The target was a Tox-URI2 domain-containing protein from Saprospirales.

Target sequence: MHRNSNQNQEPHHLYEVWDNQEEEVFKYGISSEPIEEDGLSKRIKEQLRDMNLAVGWLRYIARILLTSIMGRLKAKELEDEHMDAFELEKGRLPRGNLKRNRKK

Starting minibinder sequence: DAFHAQARLFRAFLAAFRELDERGKRRVVEDLRRVARETGDPLLQRFADALARLLSDPSATAFNSVFSGLTPEEAEALFRRVFRPVAERVARSQ

In silico complex, binder last:
């Protein structure tokens, strides 16, 4: 409940997962887990590991776009803004973002 | 954006490296480490170490740290040093 609750007030970061094969952002995401010395949080790294093992090569890489976002609701708003910008450019959501957080 | 540009630049290397079996991949790492020692090139050493970690963990973000802060010229120079050895091993493995 705690980290995925809309009432979570911990610092969040917004990240992107980049697709080396399609040469575009695969998805945007948020996390409140601590950023480690390599510049990524544990959840991002686990996600990359699972995705890259499934395809058998280093197809997906990630970086953090924004840090110190106070609260999950604000982080979700910023995530939606990035998805909106992607949609304006590409005419669709990123392939790894099934839907926005907010109602349309 | 330097992150996306470096990813594109090294895509050919990563694709070629993927074609090698585990022994061939280890040989590339060994070759690059040897060259790094012979030339005293710390960037090449970091790249070879990051590549070695990839063999056990495809989520390894050591590549992000190797490429962070490189100019386009440095990234291209690094690419030229590492691509030919891997391409040659792929060709020999055919």
């Amino acid at each position: 409940m705690h980290r995925n609750s809309n009432q979570n007030q911990e610092p969040h970061h917004l990240y992107e997962v980049w697709d080396n094969q399609e040469e575009e952002v695969f998805k945007y995401g948020i996390s409140s887990e601590p950023i480690e010395e390599d510049g990524l949080s544990k959840r991002i790294k686990e996600q990359l590991r699972d995705m890259n093992l499934a395809v058998g090569w280093l197809r997906y890489i990630a970086r953090i776009l924004l840090t110190s976002i106070m609260g999950r609701l604000k982080a979700k708003e910023l995530e939606d803004e990035h998805m909106d910008a992607f949609e304006l450019e590409k005419g669709r959501l990123p392939r790894g973002n099934l839907k926005r957080n907010r109602k349309k | 954006d330097a992150f996306h540009a470096q990813a594109r630049l090294f895509r050919a290397f990563l694709a070629a490296f993927r074609e090698l079996d585990e022994r061939g991949k280890r040989r590339v790492v060994e070759d690059l480490r040897r060259v790094a020692r012979e030339t005293g090139d710390p960037l090449l050493q970091r790249f070879a170490d990051a590549l070695a970690r990839l063999l056990s963990d495809p989520s390894a973000t050591a590549f992000n740290s190797v490429f962070s802060g490189l100019t386009p010229e440095e990234a291209e120079a690094l690419f030229r040093r590492v691509f030919r050895p891997v391409a040659e091993r792929v060709a020999r493995s055919q």

All structures were predicted, and every judgment of binding was computed from their interfaces rather than measured.

The first trial changed Arg8 to Glu and Leu14 to Val in the binder's helix 1. Predicted affinity was lower than for the template, meaning the best design so far, here the starting sequence. Neither design could be placed reliably on the target, so no contacts explained the result.

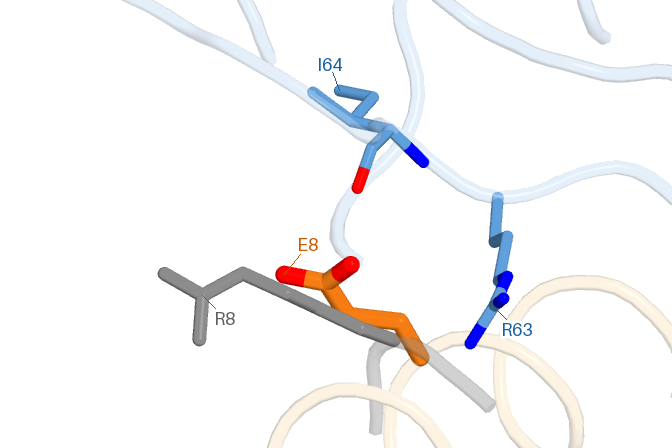
Arg8 to Glu near target Arg63 and Ile64, with the old binder overlaid on the new pose, the old side chain gray, the new one orange and target residues blue. Throughout, dashed lines are the polar contacts of just the one model drawn; the description keeps to bonds found in a majority of the models.

Changing Asp1 to Ile, Phe3 to Ile and His4 to Asn also lowered predicted affinity. These substitutions removed a charge and aromatic rings from the binder's amino terminus, but its position on the target remained uncertain.

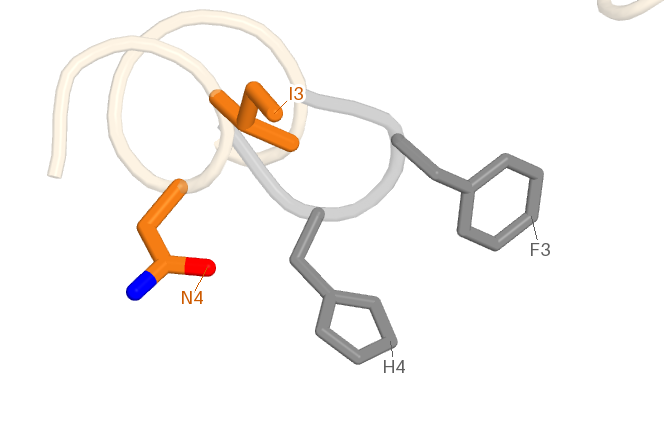
Phe3 to Ile and His4 to Asn in overlaid binders, with no target residue near enough to draw.

With Asp57 to Ile in a loop and Phe63 to Asp in helix 4, predicted affinity was again lower. There was still no dependable binding mode to interpret, and the starting sequence remained the template.

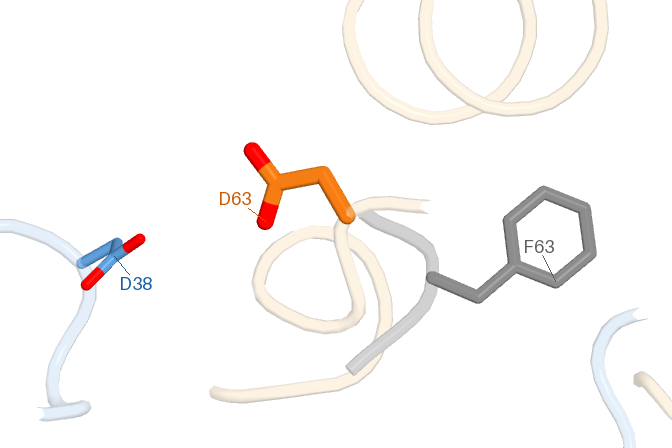
Phe63 to Asp in overlaid binders, near target Asp38.

The single substitution Thr61 to Arg gave lower predicted affinity. It put a long, positive side chain in helix 4, but without a reliable model of the complex the cause was unclear.

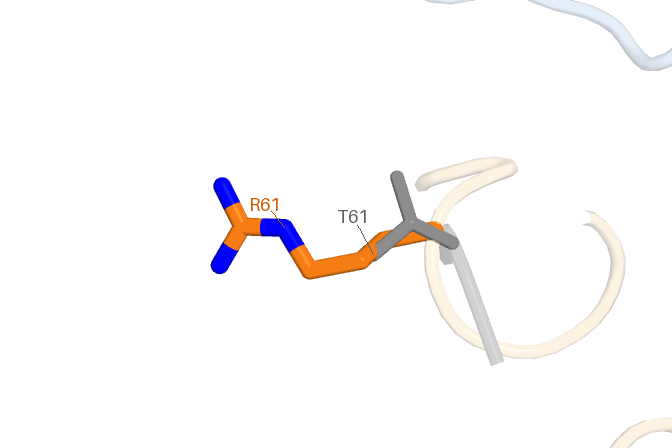
Thr61 to Arg in overlaid binders, with no target residue in drawing range.

Leu54 to Tyr and Ser56 to Arg, both in helix 3, raised predicted affinity and were carried forward. The binder now had a defined placement, with its Tyr54 against target Leu58, while Arg56 made no lasting contact. An aromatic ring offers a broad surface to a leucine, so the tyrosine seemed the likelier contributor, although this trial did not separate the two.

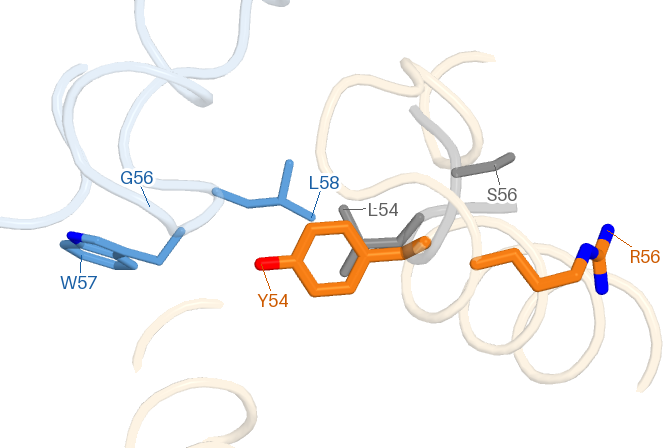
Leu54 to Tyr and Ser56 to Arg, with target Gly56, Trp57 and Leu58.

Next came Phe3 to Trp and Phe63 to Val, which gave much higher predicted affinity and entered the template. Both positions kept their target partners: Trp18, Ile61, Ala62 and Arg63 for residue 3, and Leu58 for residue 63. Elsewhere, binder Phe10 moved from target Leu58 to Ile61, binder Asn64 left target Asp38 for Leu48, and binder Thr61 reached target Arg49. A larger ring at one site and a smaller side chain at the other may have reseated the helices.

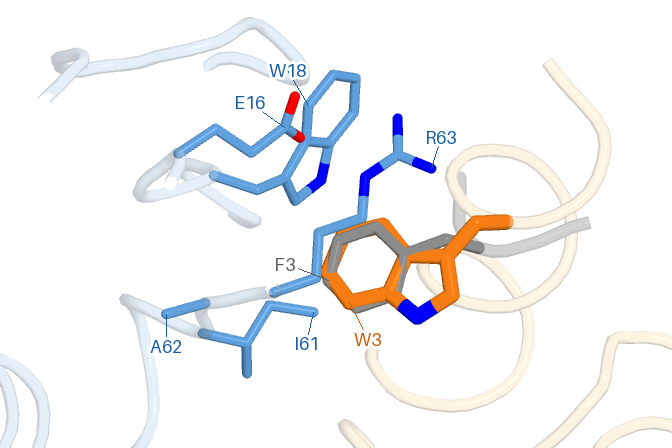
Phe3 to Trp among target Glu16, Trp18, Ile61, Ala62 and Arg63.

Ala7 to Gly and Phe10 to Tyr made predicted affinity much lower. Binder Ala7 had rested on target Trp18, whereas glycine only grazed Trp18 and Asn20. Binder residue 10 still met target Ile61. Glycine could have loosened both the packing and the helix, and the added hydroxyl may have suited a nonpolar neighbor poorly.

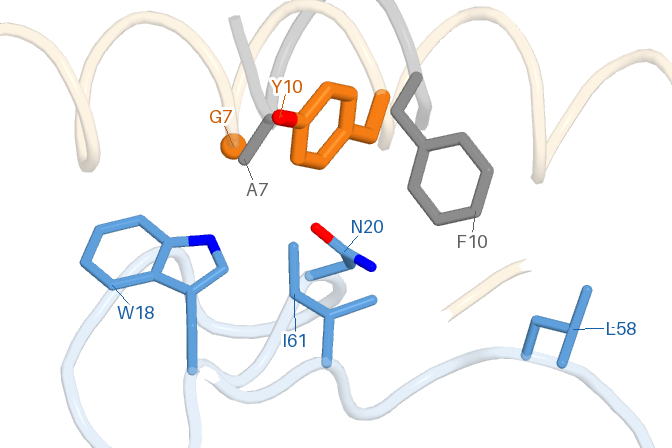
Ala7 to Gly and Phe10 to Tyr, with target Trp18, Asn20, Leu58 and Ile61.

When Pro58 to Val was paired with Asn64 to Asp, predicted affinity fell sharply, and the binder lost its reliable placement. In the template, Pro58 had only brushed target Leu53, but Asn64 had lain against target Leu48 and hydrogen-bonded to the backbone of target Tyr60. Aspartate lacks the amide's hydrogen-bond donor and is costly to bury, a plausible cause that could not be separated from the loop change.

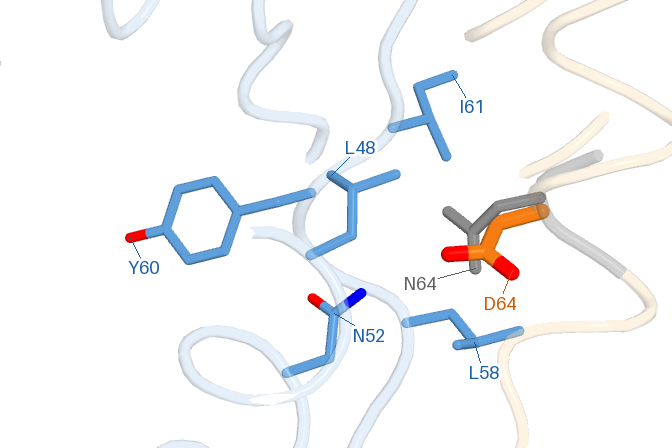
Asn64 to Asp near target Leu48, Asn52, Leu58, Tyr60 and Ile61.

A trial combining Tyr54 to Gln, Pro58 to Val and Ser59 to Ala had much lower predicted affinity. Binder Val58 gained contact with target Gly56 and Trp57, and Ala59 kept the serine's contacts with target Arg49 and Leu53. Binder Gln54, however, scarcely reached target Leu58, suggesting that losing the ring outweighed any gain in the loop.

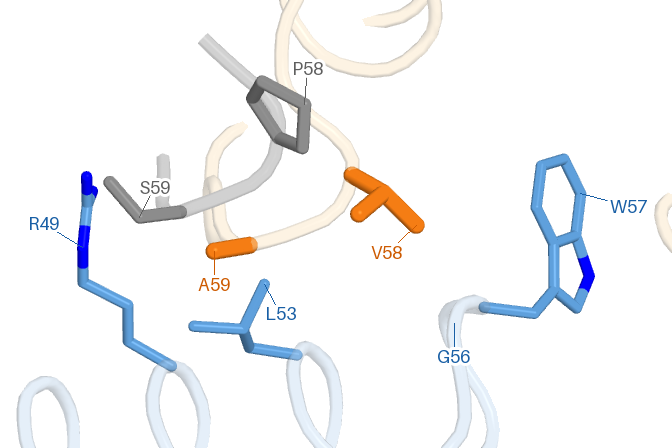
Pro58 to Val and Ser59 to Ala, with target Arg49, Leu53, Gly56 and Trp57.

His4 to Tyr together with Tyr54 to Leu likewise lowered predicted affinity greatly. Binder Tyr4 preserved the histidine's contacts with target Glu16 and Trp18 and added a hydrogen bond to Arg63, while binder Leu54 lost hold of target Leu58. The extra bond apparently did not compensate, though neither substitution was tested alone.

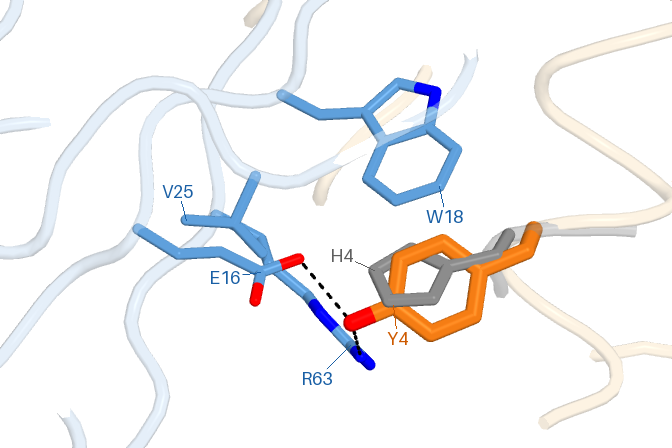
His4 to Tyr beside target Glu16, Trp18, Val25 and Arg63.

After Asp1 to Leu and Arg18 to Lys, predicted affinity was lower. Binder Lys18 lay against target Trp57 as the arginine had, but Leu1 could not replace the aspartate's salt bridge to target Arg63. Binder Trp3 also traded packing on target Trp18 for a hydrogen bond to Glu16. The missing charge pair was a reasonable, if unproven, explanation.

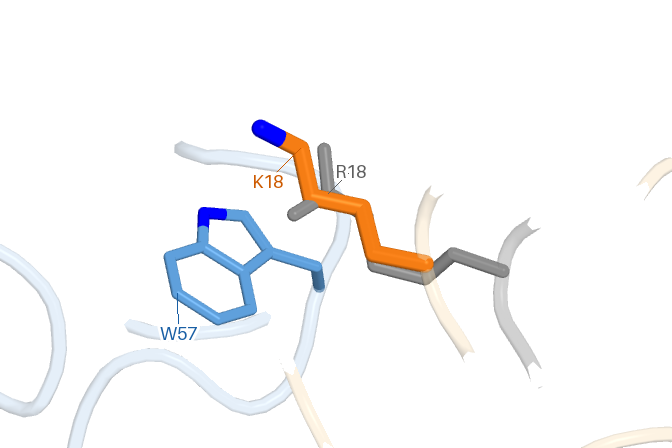
Arg18 to Lys beside target Trp57.

Ser59 to Gln alone lowered predicted affinity. This binder loop residue touched target Arg49 and Leu53 both before and after, so the contacts did not account for the difference.

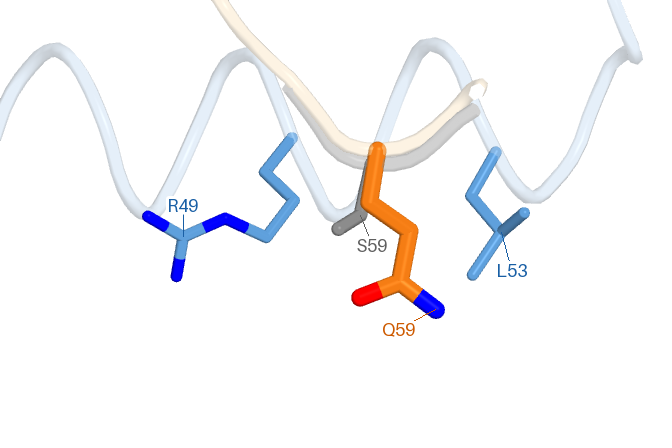
Ser59 to Gln with target Arg49 and Leu53.

For Asn64 to His, the result was again lower predicted affinity. Histidine stayed against target Leu48 and reached Ile61, but it hydrogen-bonded to target Asn52 instead of the Tyr60 backbone. The compact amide may have been better shaped to engage the target's main chain.

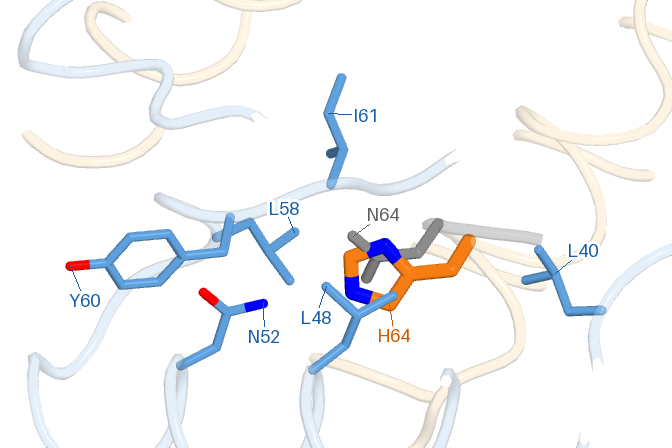
Asn64 to His among target Leu40, Leu48, Asn52, Tyr60 and Ile61.

Changing Trp3 to Gln caused a large drop in predicted affinity. The indole had spanned target Trp18, Ile61, Ala62 and Arg63, and without it the binder had no trustworthy placement. A flexible polar side chain probably could not replace a broad ring on this surface.

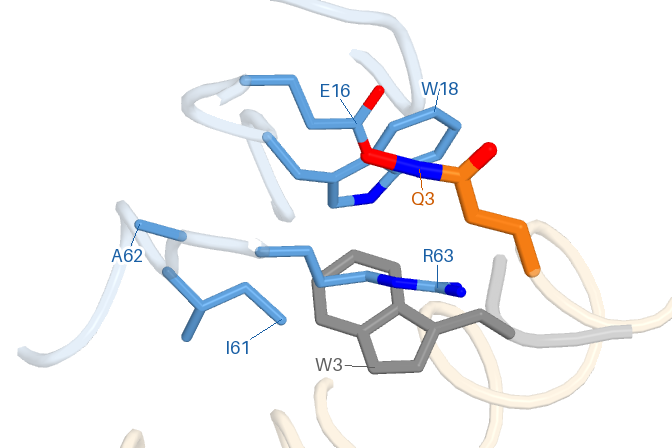
Trp3 to Gln with target Glu16, Trp18, Ile61, Ala62 and Arg63.

Arg11 to Gly, in helix 1, gave higher predicted affinity and was kept in the template. The arginine had formed a salt bridge with target Glu23 and a hydrogen bond to the backbone of target Asn20, whereas glycine merely skimmed Asn20. Losing these contacts did not explain the gain. Perhaps ordering and desolvating the long side chain had cost more than its interactions returned.

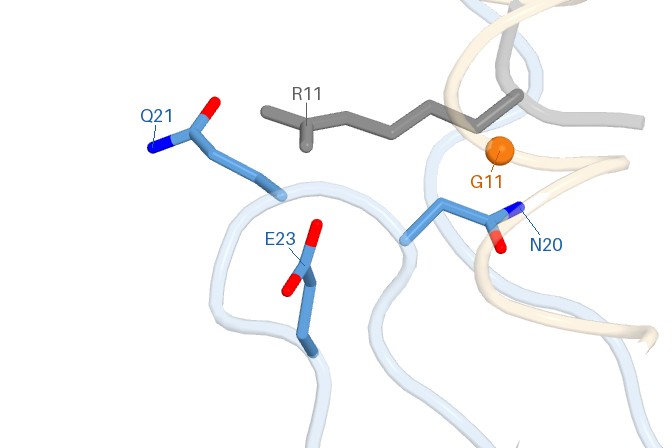
Arg11 to Gly near target Asn20, Gln21 and Glu23.

With Trp3 to Tyr and Arg8 to Glu, predicted affinity was lower than for the updated template. Of the tryptophan's target partners, Tyr3 retained only Arg63. Binder Glu8 still lay against target Trp18 and Glu23, but the arginine's salt bridge to Glu23 gave way to neighboring negative charges. Repulsion, the smaller ring or both could have been responsible.

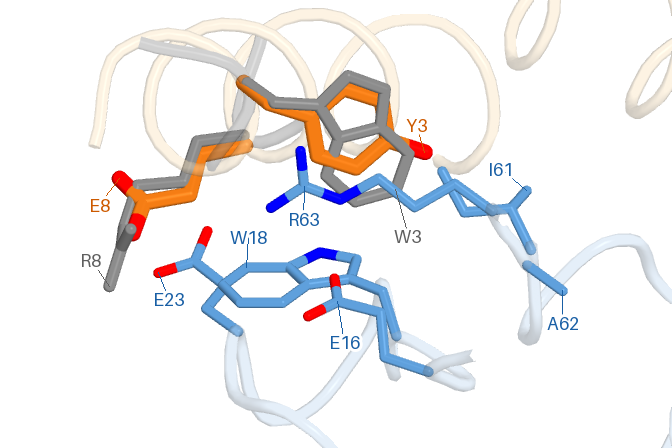
Trp3 to Tyr and Arg8 to Glu, with target Trp18, Glu23, Ile61, Ala62 and Arg63.

Tyr54 to Val by itself made predicted affinity much lower. Valine still touched target Leu58, and binder Asp57 and Ser59 even gained a salt bridge and a hydrogen bond, respectively, to target Arg49. Read alongside the glutamine and leucine variants, this isolated substitution suggested that position 54 needed the reach or flat face of tyrosine, beyond simple hydrophobicity.

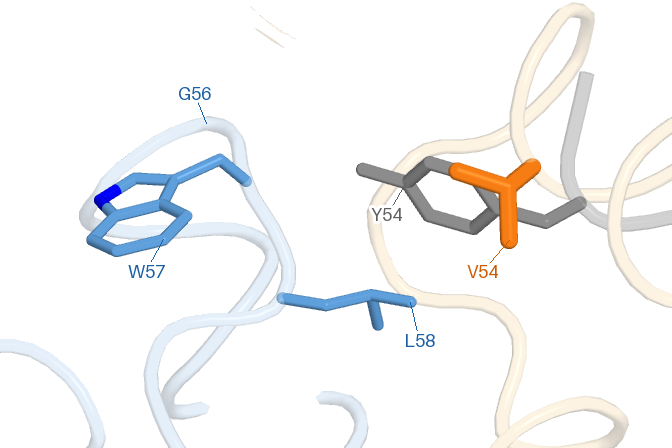
Tyr54 to Val beside target Gly56, Trp57 and Leu58.

Ala7 to Ile, Ser68 to Val and Pro85 to Ile together raised predicted affinity, and all three joined the template. Binder Ile7 presented a larger nonpolar side chain to target Trp18. Binder Val68 settled against target Gly39 and Leu40, where serine had made only glancing contact with Leu40 and Ala62, while Ile85 in helix 5 had no persistent partner. Binder Leu14 gained target Asn20 and Trp57, although binder Trp3 lost Trp18, Ile61 and Ala62. Better hydrophobic packing was a likely cause, but no single substitution could be credited.

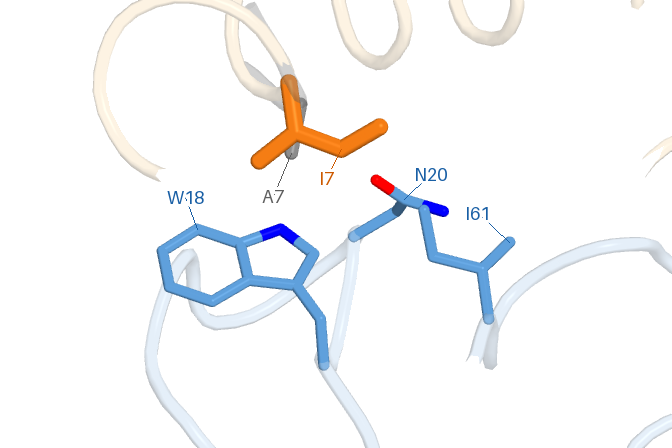
Ala7 to Ile near target Trp18, Asn20 and Ile61.

Asn64 to Pro with Phe83 to Arg lowered predicted affinity. In this template, Asn64 contacted target Leu40, Leu48, Ile61 and Ala62 and hydrogen-bonded to the Ala62 backbone. Proline kept only Leu48, and binder Leu14 and Thr61 also lost contacts. Since residue 83 had no stable target contact in either form, the lost bond and possible distortion of helix 4 seemed the likelier causes.

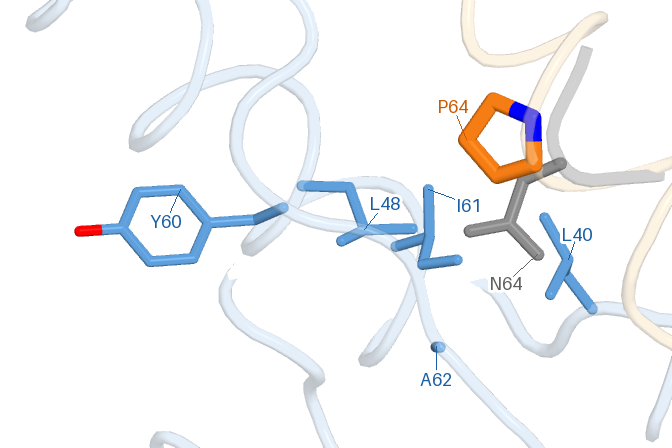
Asn64 to Pro among target Leu40, Leu48, Tyr60, Ile61 and Ala62.

The best design overall therefore carried Phe3 to Trp, Ala7 to Ile, Arg11 to Gly, Leu54 to Tyr, Ser56 to Arg, Phe63 to Val, Ser68 to Val and Pro85 to Ile. Its interface was modelled with confidence, and its predicted affinity was much higher than that of the starting design.

Final sequence: DAWHAQIRLFGAFLAAFRELDERGKRRVVEDLRRVARETGDPLLQRFADALARYLRDPSATAVNSVFVGLTPEEAEALFRRVFRIVAERVARSQ

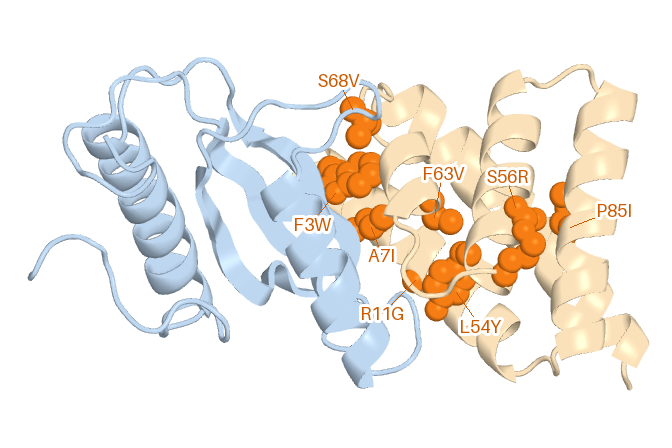
The final complex, with the target pale blue, the binder pale orange and side chains that differ from the start as orange spheres.

Against this target, the predictions favored large aromatic side chains at two binder positions, each supported by a single substitution: tryptophan at 3, against target Arg63, and tyrosine at 54, against target Leu58. They also preferred asparagine at 64, bonded to the target backbone, serine over glutamine at 59, and glycine over arginine at 11.

Less direct evidence favored nonpolar binder residues at 7 against target Trp18, at 10 against Ile61, at 63 against Leu58 and at 68 against Leu40. It also pointed to complementary charges, with binder Asp1 near target Arg63 and binder Arg8 near target Glu23. The changes to avoid, by these predictions, were nonaromatic replacements at 3 or 54, histidine at 64, and probably aspartate or proline at 64 and a negative charge at 8.